Side-chain swaps in a nanobody against Stage III sporulation protein AH

The target was Stage III sporulation protein AH from Bacillales, possibly a single domain of it: MIFIEKDPQGKVYEQLIDLAFDICDEFHLVVRKDLGSTRKLQPVLKELEGSLKVMKKTNEWTGTILVGGQKAKVYYYHTDDYAREVVKKTANSLHSWLQPDLPEDLSFLKKGKPWLVNIAHEEESYIVTESEYLIGKIKEIEGLEISMES

The starting nanobody, numbered sequentially rather than by an antibody scheme, was: QVQLVESGGGSVQAGGSLRLSCAASGYTSRPKAVGWFRQAPGKEREGVAALNTEDGTTYYADSVKGRFTVSLDNAKNTVYLQMNSLKPEDTALYYCAAHPRRTSLFGGSSYILYWGQGTQVTVSA

In silico complex, binder last:
Amino acid sequence: MIFIEKDPQGKVYEQLIDLAFDICDEFHLVVRKDLGSTRKLQPVLKELEGSLKVMKKTNEWTGTILVGGQKAKVYYYHTDDYAREVVKKTANSLHSWLQPDLPEDLSFLKKGKPWLVNIAHEEESYIVTESEYLIGKIKEIEGLEISMES
Amino acid sequence: QVQLVESGGGSVQAGGSLRLSCAASGYTSRPKAVGWFRQAPGKEREGVAALNTEDGTTYYADSVKGRFTVSLDNAKNTVYLQMNSLKPEDTALYYCAAHPRRTSLFGGSSYILYWGQGTQVTVSA
């Protein structure tokens, strides 16, 4: 487990997103109606429509379970080249993916398994990998502040 | 690497008891929160019981209060769920869950870093 200790910003963000798109086949964005108006979220959701795999109404997504029977809309997307450019241009940092300005919790999956988990409103994000090769690639991202949890 | 291994699942008649175990390994330090979630067929996964490993504080879902007890064996790094007065609605796949940095798994939202593979509990009428 690799914890990201500071919000990746600017070039660090862009490099992390590029790596995630290279490794993963899917990402998600979360829309919670209990957090207020979703009006500001609609432009990016529309921009990503062509990359959409499925939307699920659910209480659970990567790293998070809602309590009390609440559900959110979780949008799952292909990690295609168009989506890569949208994700890179829409935000300047990983923890910026939170309501009301953006959908919550931009996170990445490989073959249905979480790889980069982002709980933006808690300022918590981490990478799930045991691959020494991928750990090496992550460490090559200059300015990415990480710690190894064991 | 961190691993959570559940055991102790099985079949029991209503009113019976089972004890689940969660053995944790691969940590450099004990997770600050550990607990149990369950998922019945066709339902969403829900929290059952949790424990703060630093001060021993426990949390329970309303549906299991007074029937289930979560505990920790520090020497074995093992978390237990004692399930008494079992009902058919307790039938589910039970998961061990942990977070290394949070002291509570329950709140407005639950944030889980590590999951076990689950152990089945079946309670017949």

All structures and effects on binding were predicted by computer, not measured.

Mutant 1. Glutamate in place of Gly108, in the nanobody's CDR3, ranked higher than the starting design. Both residues made the same backbone-to-backbone hydrogen bond with target Val67, so the contacts did not explain the gain. The swap was carried forward.

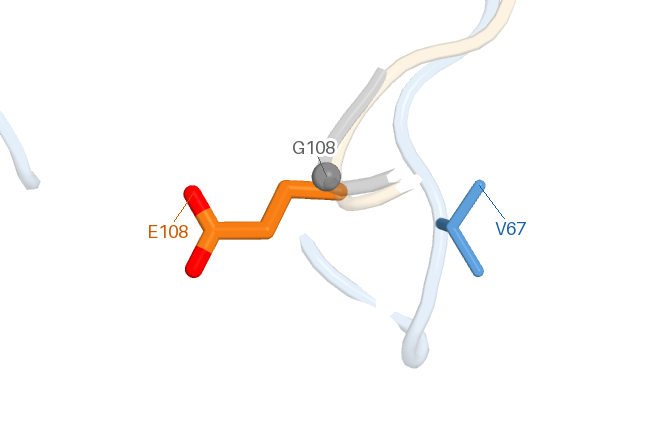
Glutamate (orange) in place of Gly108 (gray), with target Val67 in blue. Only one of the repeated predictions is pictured each time, with dashes for its possible hydrogen bonds; the discussion ignores those that don't recur across predictions.

Mutant 2. Arginine in place of Ile112, in CDR3, ranked far lower than the best design so far. The isoleucine backbone had hydrogen-bonded to that of target Gly63, whereas the mutant could not be placed reliably on the target. A long, charged side chain may have been incompatible with that close backbone pairing.

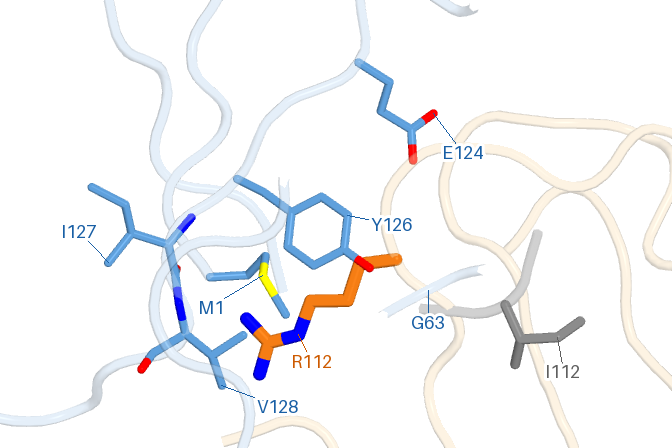
Arginine in place of Ile112, overlaid on the earlier pose near target Met1, Gly63, Glu124 and Tyr126.

Mutant 3. Methionine in place of Arg102 and leucine in place of Tyr111, both in CDR3, made a much poorer predicted binder. Arg102 had formed salt bridges with target Glu122 and Glu124. Tyr111 had rested against target Thr64, Ile119, His121 and Glu122, hydrogen-bonding to the histidine. The mutant had no dependable pose, and the two swaps' effects could not be separated.

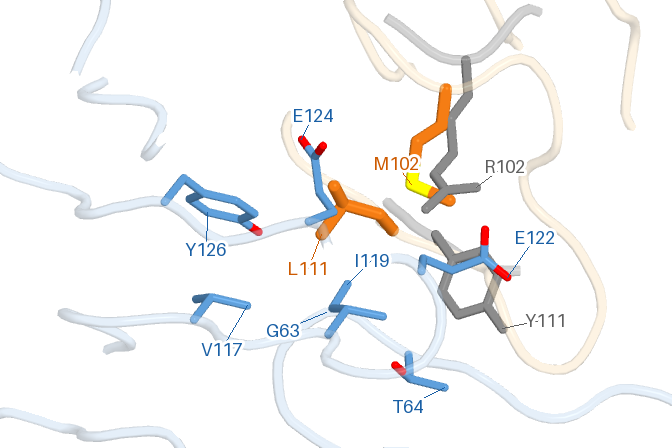
Methionine in place of Arg102 and leucine in place of Tyr111, with target Thr64, Ile119, Glu122 and Glu124.

Mutant 4. With asparagine in place of Tyr114, at the end of CDR3, the design ranked lower. The tyrosine had lain against target Met1 and Ser150, while asparagine held no lasting contact. The smaller, polar side chain probably lacked the ring's reach and surface.

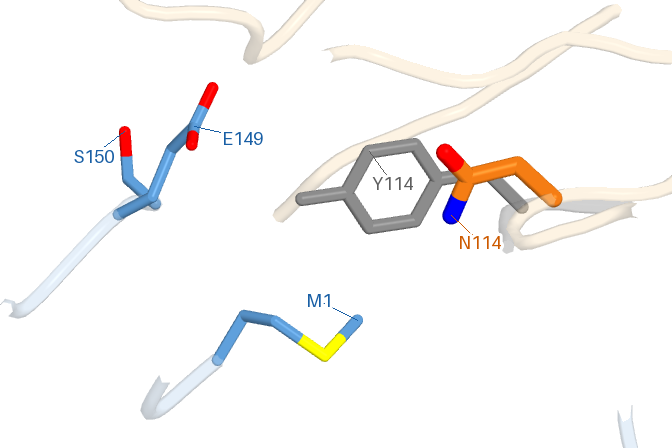
Asparagine in place of Tyr114, with target Met1, Glu149 and Ser150.

Mutant 5. Leucine in place of Ile112 left the ranking essentially unchanged. It preserved the backbone bond to target Gly63 and added contact with target Ile65. A similar hydrophobic side chain seemed tolerable in this setting, but it brought no advantage, and isoleucine stayed.

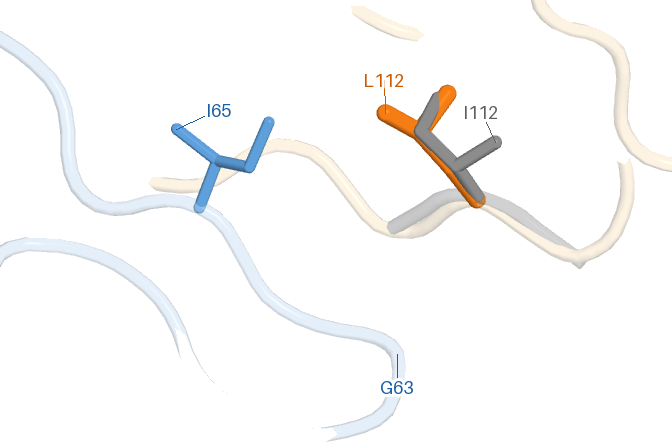
Leucine in place of Ile112, with target Gly63 and Ile65.

Mutant 6. Tryptophan in place of Pro100, in CDR3, gave a poorer predicted binder. Proline had sat against target Phe3, but tryptophan only grazed target Glu149. Nanobody Arg101 also lost its hydrogen bond to target Ser147, and Tyr111 lost both its bond and its packing with target His121. The bulky ring, or the loss of proline's rigidity, may have shifted the loop.

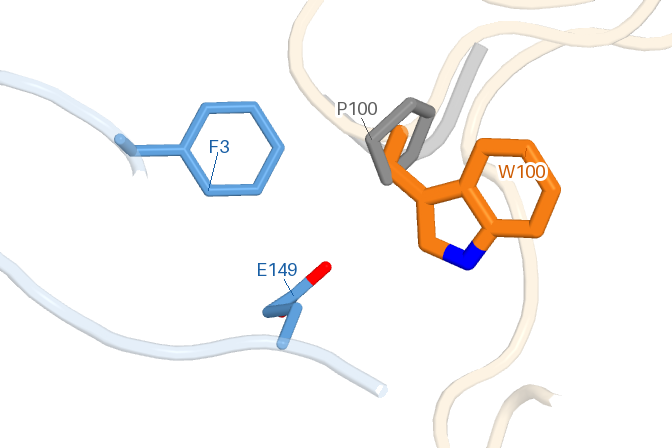
Tryptophan in place of Pro100, with target Phe3 and Glu149.

Mutant 7. Aspartate in place of Ser109, in CDR3, ranked far lower. Serine had only brushed target Arg32 and the stretch from Thr64 to Val67, yet the mutant yielded no trustworthy complex. A carboxylate may have been costly to bury beside that largely hydrophobic stretch, even with an arginine nearby.

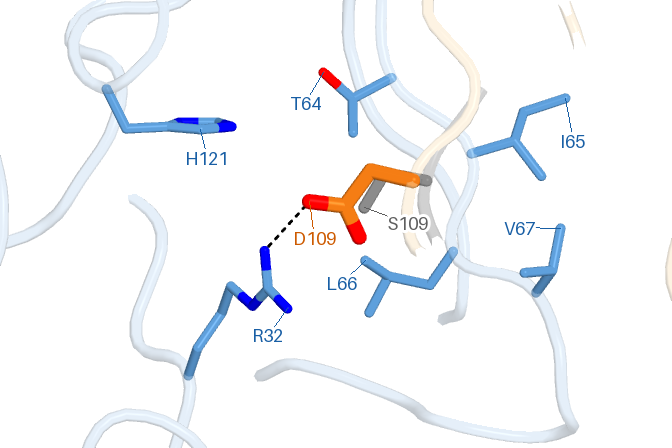
Aspartate in place of Ser109, with target Arg32, Thr64 to Val67, and His121.

Mutant 8. Alanine in place of Gly26 in CDR1, together with tryptophan in place of Gly107 in CDR3, ranked lower. Alanine lost a faint contact with target Ser150, and tryptophan, like the glycine before it, merely skimmed target Val67. Framework Arg45 gained contact with target Ile65, but nanobody Pro100 and Tyr114 lost their packing against target Phe3 and Met1, respectively. Either swap could have been responsible.

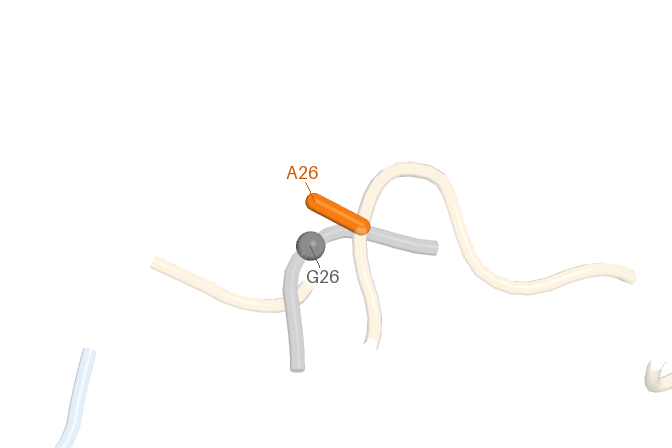
Alanine in place of Gly26, with the earlier nanobody overlaid on the new pose and no target residue near enough to draw.

Mutant 9. Threonine in place of Ser110 and arginine in place of Tyr114, both in CDR3, produced a poorer predicted binder. Threonine kept serine's backbone hydrogen bond to target Ile65, while arginine hardly engaged target Met1 and Ser150, where the tyrosine had rested. Nanobody Glu108 gained a salt bridge to target Arg32, but Tyr111 lost its packing against target Thr64. Losing the ring at 114 may have mattered, as in mutant 4, though threonine was not tested alone.

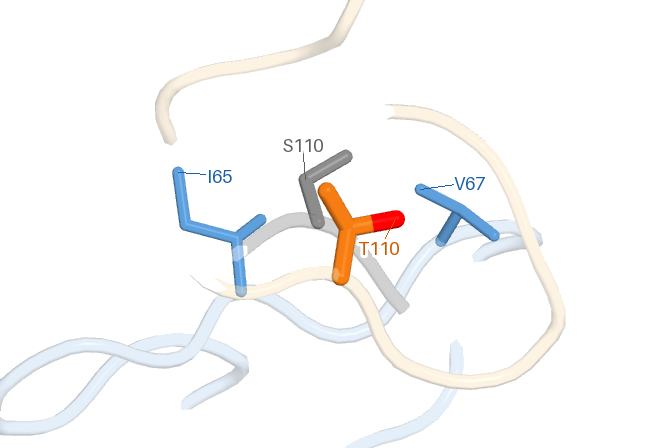
Threonine in place of Ser110, with target Ile65 and Val67.

Mutant 10. The design ranked lower with asparagine in place of Tyr111. Tyrosine had contacted target Thr64, Ile119, His121 and Glu122, and without it the nanobody's placement became uncertain. Asparagine can form hydrogen bonds, but it was probably too short to cover this patch and reach the histidine.

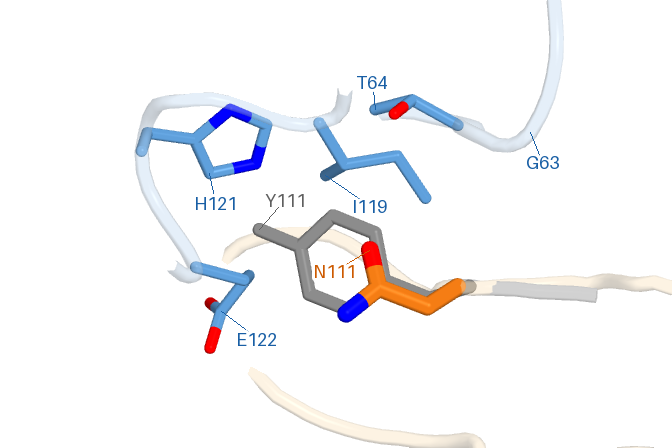
Asparagine in place of Tyr111, with target Thr64, Ile119, His121 and Glu122.

Mutant 11. Arginine in place of Ser110 was a far poorer predicted binder. The serine backbone had paired with that of target Ile65, and no reliable pose emerged after the swap. The uncharged, mostly hydrophobic target residues alongside may have been ill suited to a long, positively charged side chain.

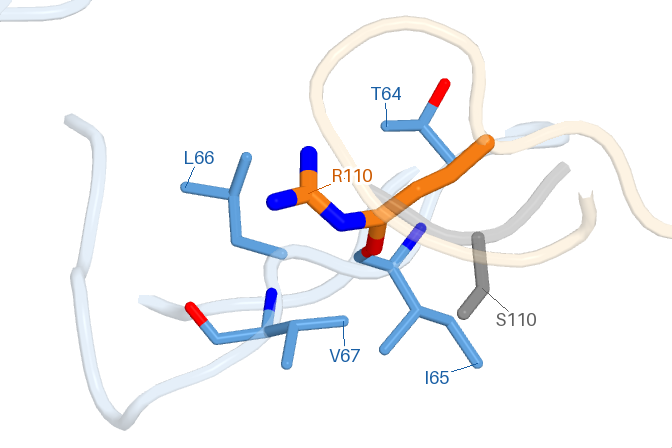
Arginine in place of Ser110, with target Thr64, Ile65, Leu66 and Val67.

Mutant 12. Tyrosine in place of Arg101, in CDR3, ranked far below the best design so far. Arginine had leaned on target Phe3, formed salt bridges with target Glu5 and Glu149, and hydrogen-bonded to target Ser147. The mutant's position on the target was unresolved. This acidic patch likely favored a positive charge, which tyrosine could not supply.

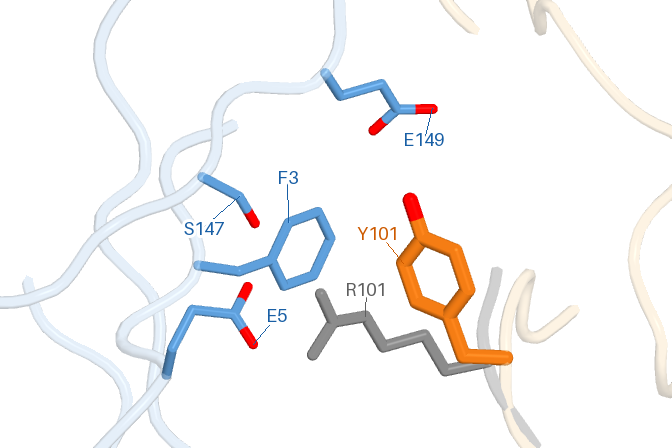
Tyrosine in place of Arg101, with target Phe3, Glu5, Ser147 and Glu149.

Mutant 13. Leucine in place of Arg102 made a better predicted binder. It gave up the salt bridges to target Glu122 and Glu124 and packed against both residues instead. Nanobody His99 lost its hydrogen bond to target Glu124, but Arg101 settled against that glutamate. Framework Glu44 gained a hydrogen bond to target Thr58, and nanobody Glu108 a salt bridge to target Arg32. Because salt bridges compete with water, compact packing and these adjustments may have been worth more. The swap was kept.

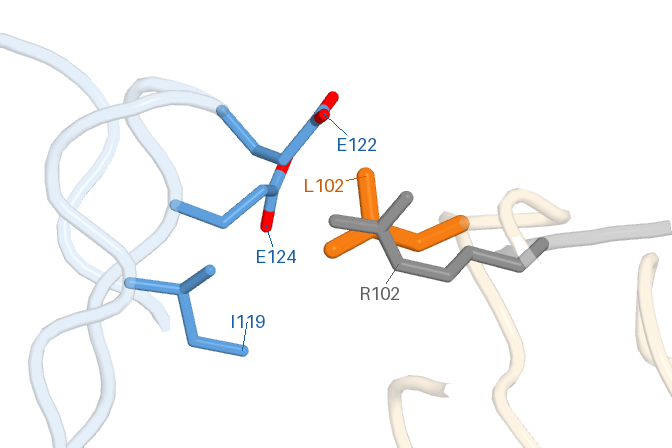
Leucine in place of Arg102, with target Ile119, Glu122 and Glu124.

Mutant 14. Tyrosine in place of Phe106 and histidine in place of Ser110, both in CDR3, ranked higher. Neither residue at 106 made steady contact with the target. Histidine retained the backbone bond to target Ile65 and added packing against target Val67, which CDR2 Tyr59 now also touched. Nanobody Tyr111 gained a hydrogen bond to target Glu122. A compact, largely neutral ring may have suited position 110 where arginine had not, but neither swap was tested alone. Both were carried forward.

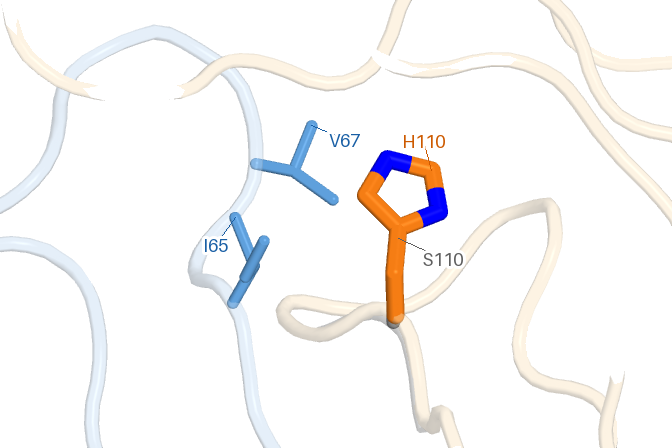
Histidine in place of Ser110, with target Ile65 and Val67.

Mutant 15. Leucine in place of Ile112, now made in the updated design, ranked lower. Here isoleucine already touched target Ile65, and leucine kept only the backbone bond to target Gly63. Nanobody His99 gained contact with target Glu124, but Arg101 lost its salt bridge there, and nanobody Val2 and Gly26 lost their contacts with target Ser150. The same swap had been neutral in mutant 5, so its effect appeared to depend on the surrounding loop.

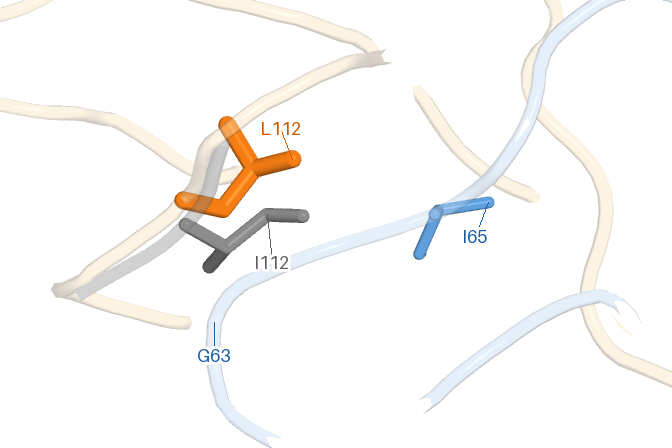
Leucine in place of Ile112, beside target Gly63 and Ile65.

Mutant 16. Serine in place of Thr103 and leucine in place of Ser109, both in CDR3, gave a much poorer predicted binder. Position 103 had no persistent target contact before or after. Leucine pressed against target Arg32, Trp61 and Leu66, where serine had made only light contacts, but nanobody Val2 and Pro100 lost their packing with target Ser150 and Phe3, respectively. Extra bulk at 109 may have displaced the nanobody, although the swap at 103 could also have contributed.

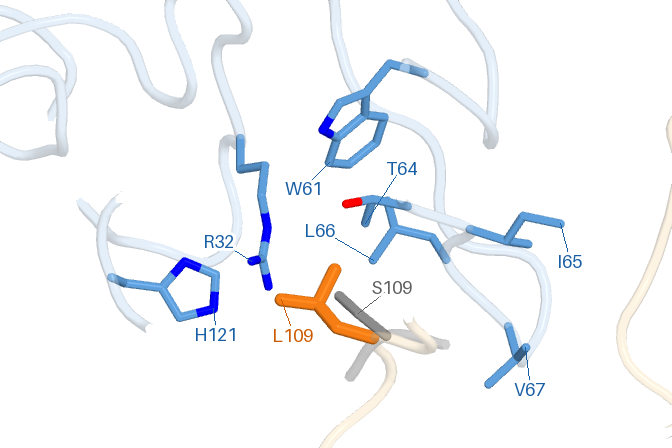
Leucine in place of Ser109, with target Arg32, Trp61 and Thr64 to Val67.

The best design overall was mutant 14, which carried Leu102, Tyr106, Glu108 and His110 and ranked far higher than the start: QVQLVESGGGSVQAGGSLRLSCAASGYTSRPKAVGWFRQAPGKEREGVAALNTEDGTTYYADSVKGRFTVSLDNAKNTVYLQMNSLKPEDTALYYCAAHPRLTSLYGESHYILYWGQGTQVTVSA

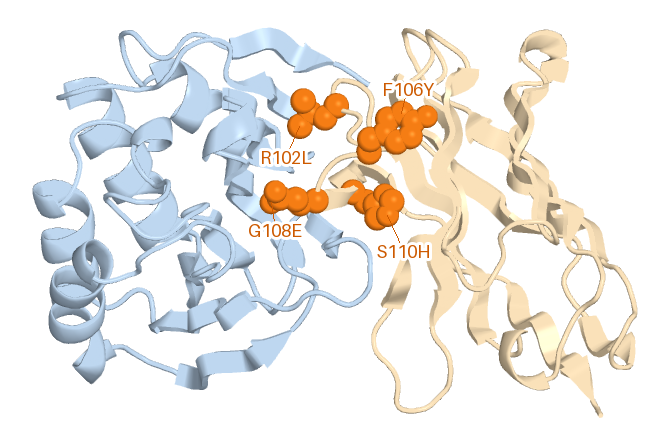
The final complex, with the target pale blue, the nanobody pale orange and the changed side chains as orange spheres.

The predictions favored a CDR3 whose backbone at positions 108, 110 and 112 paired with target Val67, Ile65 and Gly63. Along that stretch they preferred glutamate at 108 near target Arg32, a small serine at 109, histidine at 110 (tested only with Tyr106) and isoleucine at 112. They also favored a tyrosine ring at 111 reaching target His121 and Glu122, proline at 100 against target Phe3, arginine at 101 among the target's glutamates, and leucine over arginine at 102.

Untested positions supported the modelled interface too. Framework Phe37 and Trp115 covered target Ile65, framework Glu44 and Arg45 paired with target Lys71 and Glu60, and CDR3 Leu113 lay against target Met1, Phe3 and Tyr126.

The predictions disfavored arginine at 110 or 112, aspartate at 109, tryptophan at 100 and tyrosine at 101. They also disfavored shrinking Tyr111 or Tyr114 to asparagine, although Tyr114 was not among the final design's contacts.